# An antibody Fv against a helix and strand site on phosphoribosyl-AMP cyclohydrolase

A tyrosine projects from a lysine-rich helix of bacterial phosphoribosyl-AMP cyclohydrolase, close to the edge of a β-strand. This is the surface that the antibody Fv studied here is modelled to cover. All structures and effects on binding come from calculation, and none from experiment.

Target sequence: MISEQEVLEAQKEWAYHIINIGKLYLKKGNYKAEAKNFVSNLYAYEISNVLFKPTLGSKKQFRYDFEDALSYFIGGSVKEDKGFAIKPWKQIRFGQRKFIILEQIALVMGNYYFLETGQKKEIKVEYTFGYIKNNSGKLLINLHHSSLPYKNDFIN

Starting Fv: VH: QVQLQQSGAELARPGASVKLSCKASGYTSIYDDFNWVKQRTGQGLEWIGEISPYFGNAYYNEKFKGKATLTADKSSSTAYMQLSSLTSEDSAVYFCTRGTVILDENDKPGDYWGQGTLVTVSA VL: QAVVTQESALTTSPGETVTLTCRSSTGADISKYFANWVQEKPDHLFTGLIGGTSNRLPGVPARFSGSLIGDKAALTITGAQTEDEAIYFCALEKLTSWVFGGGTKLTVL

A model of the two together, with the target as the first chain:
Amino acid sequence: MISEQEVLEAQKEWAYHIINIGKLYLKKGNYKAEAKNFVSNLYAYEISNVLFKPTLGSKKQFRYDFEDALSYFIGGSVKEDKGFAIKPWKQIRFGQRKFIILEQIALVMGNYYFLETGQKKEIKVEYTFGYIKNNSGKLLINLHHSSLPYKNDFIN
Amino acid sequence: QVQLQQSGAELARPGASVKLSCKASGYTSIYDDFNWVKQRTGQGLEWIGEISPYFGNAYYNEKFKGKATLTADKSSSTAYMQLSSLTSEDSAVYFCTRGTVILDENDKPGDYWGQGTLVTVSA
Amino acid sequence: QAVVTQESALTTSPGETVTLTCRSSTGADISKYFANWVQEKPDHLFTGLIGGTSNRLPGVPARFSGSLIGDKAALTITGAQTEDEAIYFCALEKLTSWVFGGGTKLTVL
């Protein structure tokens, strides 16, 4: 069975990897190997379809395979990608969130807030994460939708 | 809330090694890193490096590469620093610190300091 | 070797407001760092005061606050007390490294 606590820990793990990829990038370490490990170990691409729409994906909105997801986080195969994880980020804060826990699937929706190194203001982002367990009982992401809150910027 | 307890004072001879420890207690997370800082008497503070208990990797100030080796045991929330090939320049008080970078709505950023460990290197 | 510059000494009186500052002497934009403030009292008693430029740490008196002022990070003590006599270090934090200033000795007379 999946618990809310397991989902909370999976979200912290995701955020910690994002921050660490950025640290490696700044130190000129092997951030690409870390990013490959991050996607392969936290996203369910090897065992399931993964529904991934990242915030900054505009032309290739959906990242249905491993290489397109990796490109989003560090740049590469998808030309528009600047590497979300190599911005880099100093701090990630999770706000209030709501869960739907089913026997084999967990969904969570809420806000996360990203603080770029050297900036004082957080960037507020919306997410939905979905999780399934692999054979060893680890939660893997099979749904990740992320977007900025709607801006009433006068659509003209 | 979070407390960092460091190991006791060390007296060592030139050329020896010492291993310092720093144990976190209270509400702790394996997703937070330990940092080590050196203070020589009458001098300012120098950052030595950072260790991730989760990843097991360390980042060093170039000045301390080869001098300091950082390790951690995430199951006991303990970080270690080994100082090798000791000289009189290594006589100092060494501090561990811990800050948080991943927060829930009820968490506050932390910058917790241990009490320090005096290392004295004498002939 | 980045240099972080602080006032070497400041004098204030009980009840006064005093501001300590911290900047990078290499011209780096201070807004691209987090400034942390640490108090040192006699016998190497270090207490963290401010993390993340403006976040007062648990247990720190409300008279301590952190901010950015122009190209400097600032620690402000509103209503200084005699026990605030100490050395105050600024540490500028990049993602994976820290550079400390030389410390400001605050005297409260």
């Amino acid at each position: 069975m999946i618990s809310e606590q397991e989902v909370l820990e999976a979200q912290k793990e995701w955020a910690y990897h994002i921050i660490n990829i950025g640290k490696l990038y700044l130190k000129k370490g092997n951030y690409k190997a870390e990013a490959k490990n991050f996607v392969s170990n936290l996203y369910a691409y090897e065992i399931s379809n993964v529904l991934f729409k990242p915030t900054l994906g505009s032309k290739k909105q959906f990242r249905y395979d491993f290489e397109d997801a990796l490109s989003y986080f560090i740049g590469g195969s998808v030309k528009e990608d600047k590497g979300f994880a190599i911005k880099p980020w100093k701090q990630i804060r999770f706000g209030q969130r709501k869960f739907i826990i089913l026997e084999q699937i967990a969904l969570v929706m809420g806000n996360y807030y990203f603080l770029e190194t050297g900036q004082k203001k957080e960037i507020k982002v919306e997410y939905t994460f979905g999780y399934i367990k692999n054979n060893s009982g680890k939660l893997l992401i099979n749904l990740h939708h992320s977007s900025l809150p709607y801006k009433n910027d006068f659509i003209n | 809330q979070v407390q960092l307890q460091q190991s006791g004072a060390e007296l060592a001879r030139p050329g020896a090694s010492v291993k310092l420890s720093c144990k976190a207690s209270g509400y702790t997370s394996i997703y937070d890193d330990f940092n080590w800082v050196k203070q020589r008497t009458g001098q300012g503070l120098e950052w030595i490096g950072e260790i991730s208990p989760y990843f097991g990797n360390a980042y060093y100030n170039e000045k301390f590469k080869g001098k300091a080796t950082l390790t951690a045991d995430k199951s006991s929330s303990t970080a270690y620093m080994q100082l090798s090939s000791l000289t009189s320049e290594d006589s100092a008080v060494y501090f561990c610190t811990r800050g948080t970078v991943i927060l829930d709505e009820n968490d506050k950023p932390g910058d917790y300091w241990g009490q320090g460990t005096l290392v004295t290197v004498s002939a | 070797q980045a240099v972080v510059t602080q006032e070497s000494a400041l004098t204030t009186s009980p009840g006064e407001t005093v501001t300590l500052t911290c900047r990078s002497s290499t011209g780096a934009d201070i807004s691209k760092y987090f400034a942390n403030w640490v108090q040192e009292k006699p016998d190497h008693l270090f207490t963290g005061l401010i993390g993340g430029t403006s976040n007062r740490l648990p247990g720190v008196p409300a008279r301590f606050s952190g901010s950015l002022i122009g190209d400097k990070a600032a620690l402000t003590i509103t209503g200084a007390q005699t026990e605030d006599e100490a050395i105050y270090f600024c540490a500028l934090e990049k993602l994976t490294s820290w550079v400390f200033g030389g410390g400001t000795k605050l005297t409260v007379l």

Numbering is sequential along each chain. Antibody residues are labelled VH or VL, and unlabelled residues belong to the target. The tyrosine is Y16, which VH surrounds with its CDR loops, while VL reaches toward K27 and K90. Each trial is compared with the parent, the best design up to that point.

## The helical face and its rim

Trial 1, VL A35V + VL T96I, gives a predicted gain. VL position 35, in CDR-L1, has no persistent contact with the target as either residue. In CDR-L3, VL T96 lies against K23 and K27 and hydrogen-bonds to K27, and isoleucine keeps both neighbors without the bond. Lysine has a long hydrocarbon stem that may suit a nonpolar partner, although the two substitutions cannot be credited separately. Both enter the parent.

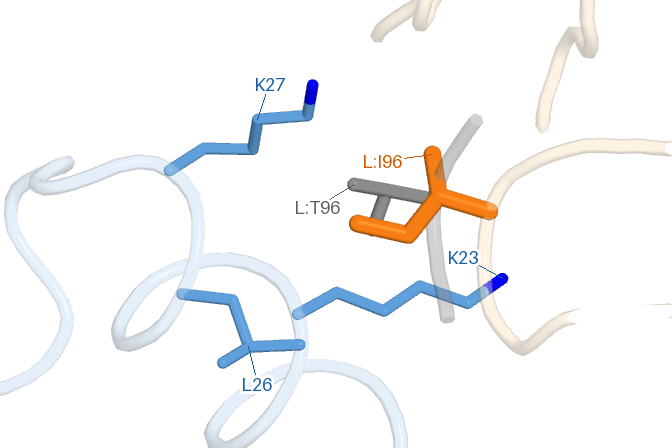
VL T96I beside K23, L26 and K27, with the old side chain in gray, the new one in orange and target residues in blue. Dashes in these pictures mark polar contacts in a single prediction; some don't hold up in repeat predictions, and the text doesn't count them.

In trial 2, VH Y54E, computed binding goes down sharply. This CDR-H2 tyrosine rests against E13, Y16 and H17 and hydrogen-bonds to E13 and H17. The glutamate variant yields no reliable bound structure, so any explanation is tentative, but it removes a broad ring and could bring a negative charge close to E13.

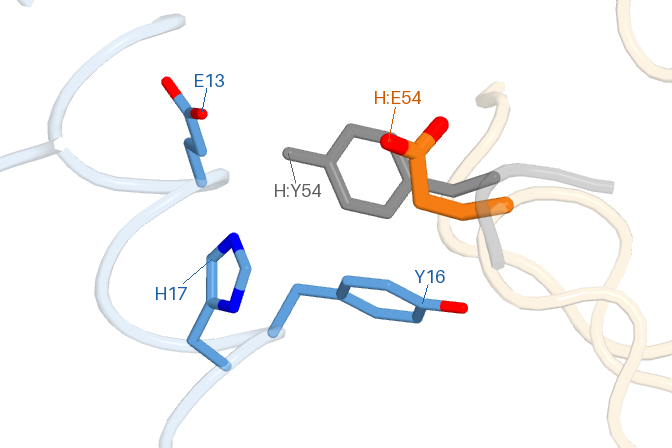
VH Y54E with target E13, Y16 and H17.

Trial 3, VH F55R, is predicted to be neutral. The phenylalanine, also in CDR-H2, covers Y16, H17, N20 and E34. Arginine stays against Y16 and H17 and forms a salt bridge with E34, but leaves N20. Nearby, VH N57 gains a hydrogen bond to N20 and VH D33 loses one to Y16. These exchanges seem to cancel, and the parent keeps phenylalanine.

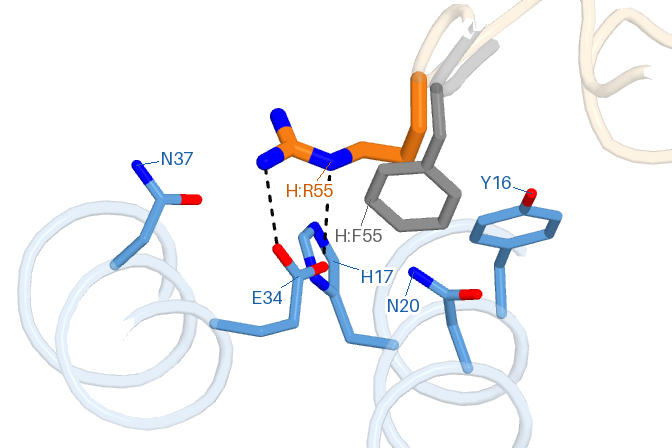
VH F55R among target Y16, H17, N20 and E34.

Trial 4, VL L95F, leaves predicted affinity about where it was. The CDR-L3 leucine sits among K23, L26, P88 and K90, whereas phenylalanine touches L26 and T117. The larger side chain apparently finds a different but comparable resting place, and it is not adopted.

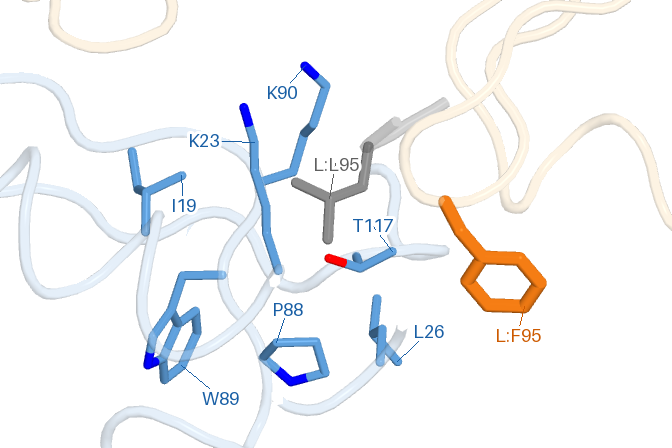
VL L95F near target K23, L26, P88, K90 and T117.

Trial 5, VH Y54G + VL D29N, brings a large predicted loss. Glycine gives up the tyrosine's hydrogen bonds and only grazes Y16. VL position 29, in CDR-L1, makes no lasting target contact before or after, though VL L95 slips away from K23, P88 and K90. Given trial 2, the missing tyrosine is the likelier cause, but this pair does not isolate it.

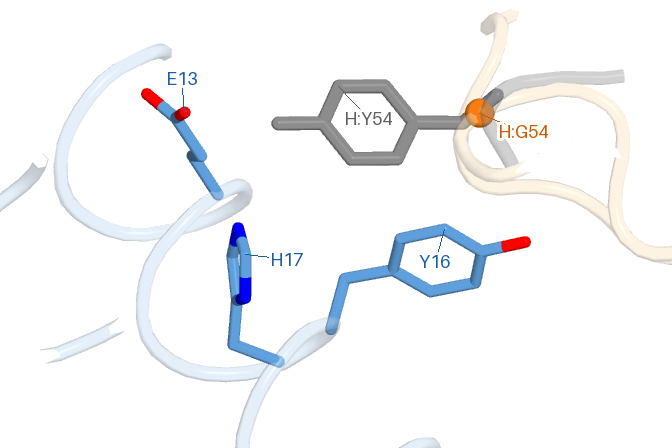
VH Y54G facing target E13, Y16 and H17.

Trial 6, VH S52T, is predicted to destabilize the complex greatly. The CDR-H2 serine hydrogen-bonds to Y16, while threonine merely leans on it, and VH Y54 loses its bond to H17. New hydrogen bonds from VH Y31 and VH N57 do not compensate. Threonine still has a hydroxyl, so its extra methyl probably spoils a tight local geometry.

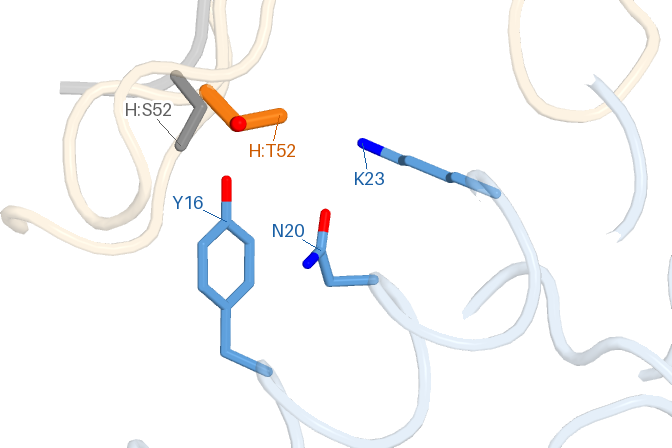
VH S52T next to target Y16, N20 and K23.

## Around the lysines K90 and K23

With VL K94L in trial 7, predicted affinity is higher. Both residues at this CDR-L3 position make a backbone hydrogen bond to K90, so the contacts do not explain the difference. One plausible reason is that a positive charge is removed from the neighborhood of a target lysine. The leucine is carried forward.

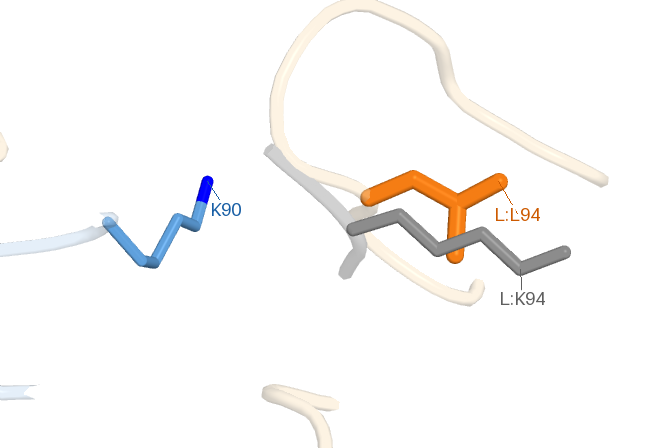
VL K94L alongside target K90.

Trial 8, VH D33E, makes little difference to computed binding. Either acid at this CDR-H1 position touches Y16, hydrogen-bonds to it and forms a salt bridge with K23. VH N57 also picks up a bond to N20. The carboxylate appears to do the same job from either chain length, and aspartate stays.

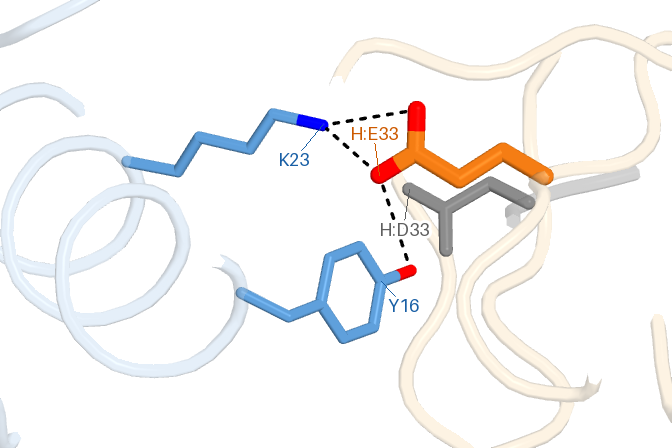
VH D33E with target Y16 and K23.

## The strand edge and neighboring loops

Trial 9, VH E105V, is predicted to be beneficial. In the parent, this CDR-H3 glutamate only rests against Q96. Valine lies against G95 and makes a backbone-to-backbone hydrogen bond with F94, a bond the glutamate also had in the starting design. Valine favors extended backbones and may steady this pairing with the strand.

The effects spread beyond that position. VH V101 gives up I19 and its backbone bond with I92 to touch Y16, while VH Y31 and VH N57 gain hydrogen bonds to Y16 and N20. The benefit may belong to this whole rearrangement, and VH V105 joins the parent.

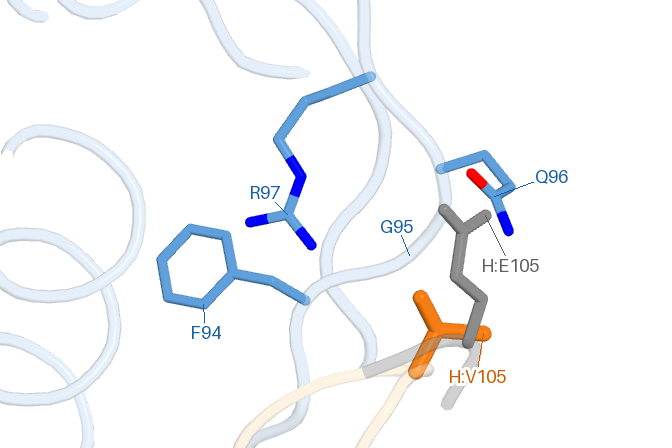
VH E105V along target F94, G95, Q96 and R97.

For VL K32H in trial 10, there is no clear predicted gain or loss. The CDR-L1 lysine touches G118, and histidine touches both G118 and K120. The added contact with this target loop seems to be worth little, so the parent is unchanged.

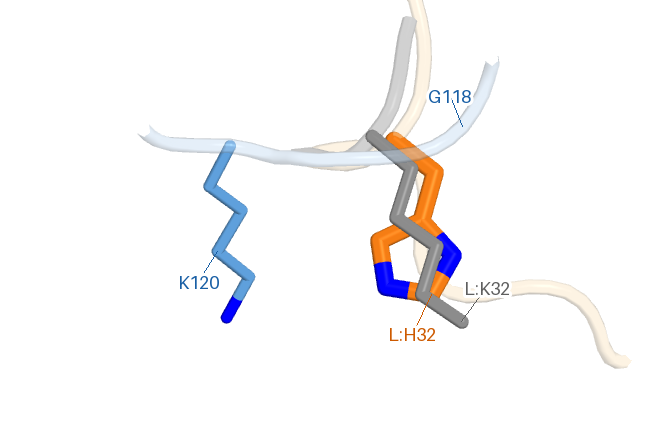
VL K32H by target G118 and K120.

In trial 11, VH L103Y + VL L94F, predicted affinity is lower. In the parent, VH L103 of CDR-H3 nestles against K12, A15 and Y16 while its backbone pairs with F94. Tyrosine lies instead against Q91 and R93, with backbone bonds to I92 and F94, and VH I102 moves toward K12. VL F94 lacks the leucine's backbone bond to K90. Either the shifted loop or the VL change could be responsible, and neither substitution is kept.

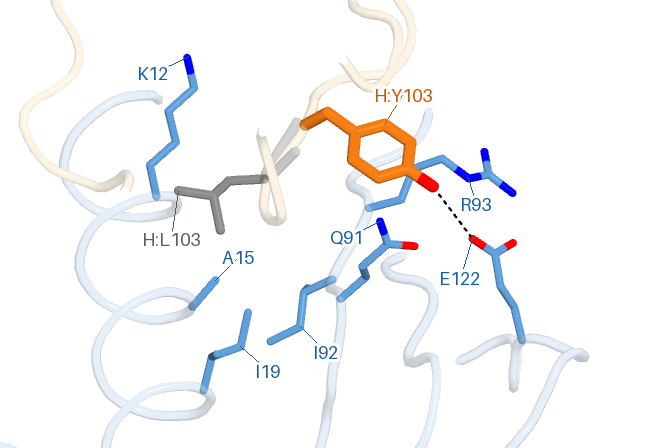
VH L103Y between target K12 and A15 and strand residues Q91, I92 and R93.

Trial 12, VL L94G, holds computed binding roughly level. The backbone bond to K90 disappears, and VH K65 comes close to the like-charged K27. Since glycine does about as well as leucine, the gain in trial 7 probably owes more to removing lysine than to adding a hydrophobic side chain. The parent retains leucine.

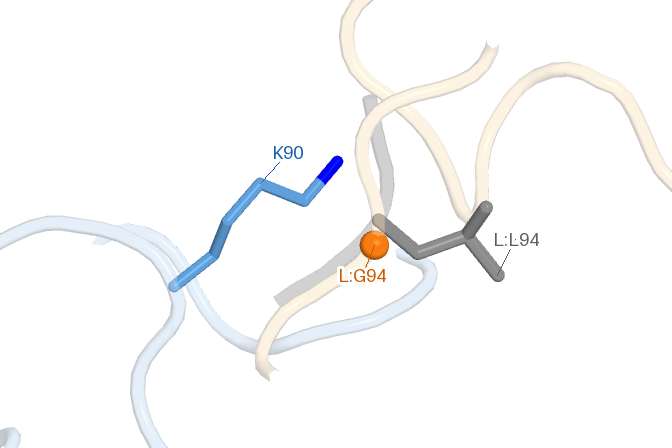
VL L94G near target K90.

## The flanks of the helix

Trial 13, VH Y31P + VL L95Y, is predicted to be strongly deleterious. VH Y31, in CDR-H1, spreads over K12, E13 and Y16 and makes a backbone hydrogen bond to Y16, while proline hardly reaches Y16. VH Y54 also loses its bond to H17. VL Y95 keeps the leucine's neighbors, adds T117 and hydrogen-bonds to the backbones of K23 and W89. Because an aromatic ring was tolerated there in trial 4, the proline is the stronger suspect, though it is not tested alone. The pair is dropped.

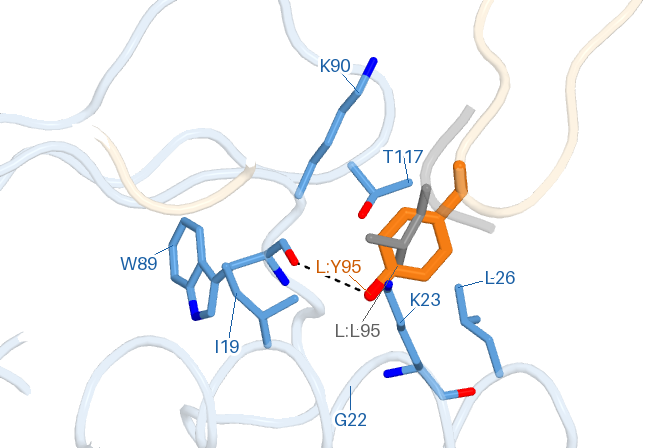
VL L95Y among target K23, L26, W89, K90 and T117.

Trial 14, VH F55V + VH L103Y, sends computed binding steeply down. VH V55 touches only Y16, abandoning H17, N20 and E34. This time VH Y103 preserves the leucine's contacts with K12, A15, Y16 and F94, but VH Y31 loses its backbone bond to Y16 and VH D104 no longer rests against K12. Valine may be too short to cover the helix as phenylalanine or arginine does. However, VH L103Y appears in two pairs with predicted losses and may share the blame. The parent stands.

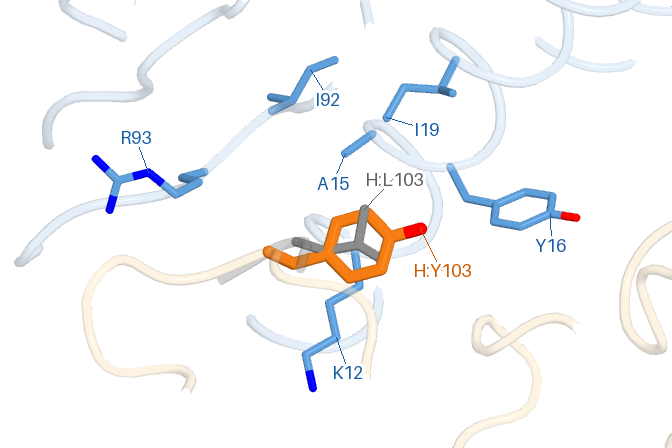
VH L103Y with target K12, A15, Y16, I92 and R93.

## The whole interface

The best design comes from trial 9 and combines VH E105V + VL A35V + VL K94L + VL T96I. Its predicted affinity is far higher than that of the starting Fv, and its interface is modelled with confidence.

Final Fv: VH: QVQLQQSGAELARPGASVKLSCKASGYTSIYDDFNWVKQRTGQGLEWIGEISPYFGNAYYNEKFKGKATLTADKSSSTAYMQLSSLTSEDSAVYFCTRGTVILDVNDKPGDYWGQGTLVTVSA VL: QAVVTQESALTTSPGETVTLTCRSSTGADISKYFVNWVQEKPDHLFTGLIGGTSNRLPGVPARFSGSLIGDKAALTITGAQTEDEAIYFCALELLISWVFGGGTKLTVL

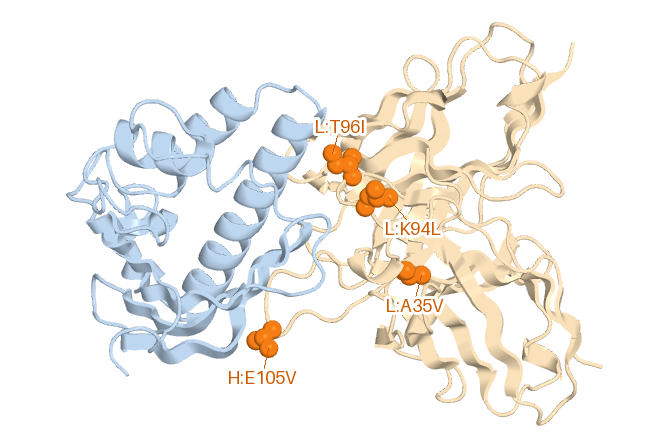
The whole final complex, with the target in pale blue, the Fv in pale orange and side chains that differ from the start as orange spheres.

The predictions favor a close fit around Y16, with tyrosine at VH 54, a small serine at VH 52 and probably tyrosine at VH 31. VH 55 appears to need a side chain with reach, either phenylalanine or arginine. Acidic groups meet the target's positive charges: aspartate or glutamate at VH 33 pairs with K23, as does VH E50, while VL E93 pairs with K90, VH D104 with R97 and VH D107 with K12.

Along the strand, the models favor CDR-H3 backbone pairing with F94, with valine at VH 105 and leucine retained at VH 103. In CDR-L3 they prefer leucine or glycine to lysine at VL 94, accept leucine or phenylalanine at VL 95, and favor isoleucine at VL 96 together with valine at VL 35. They argue against replacing VH Y54, enlarging VH S52 or keeping a positive charge at VL 94, and less certainly against proline at VH 31, valine at VH 55 and tyrosine at VH 103.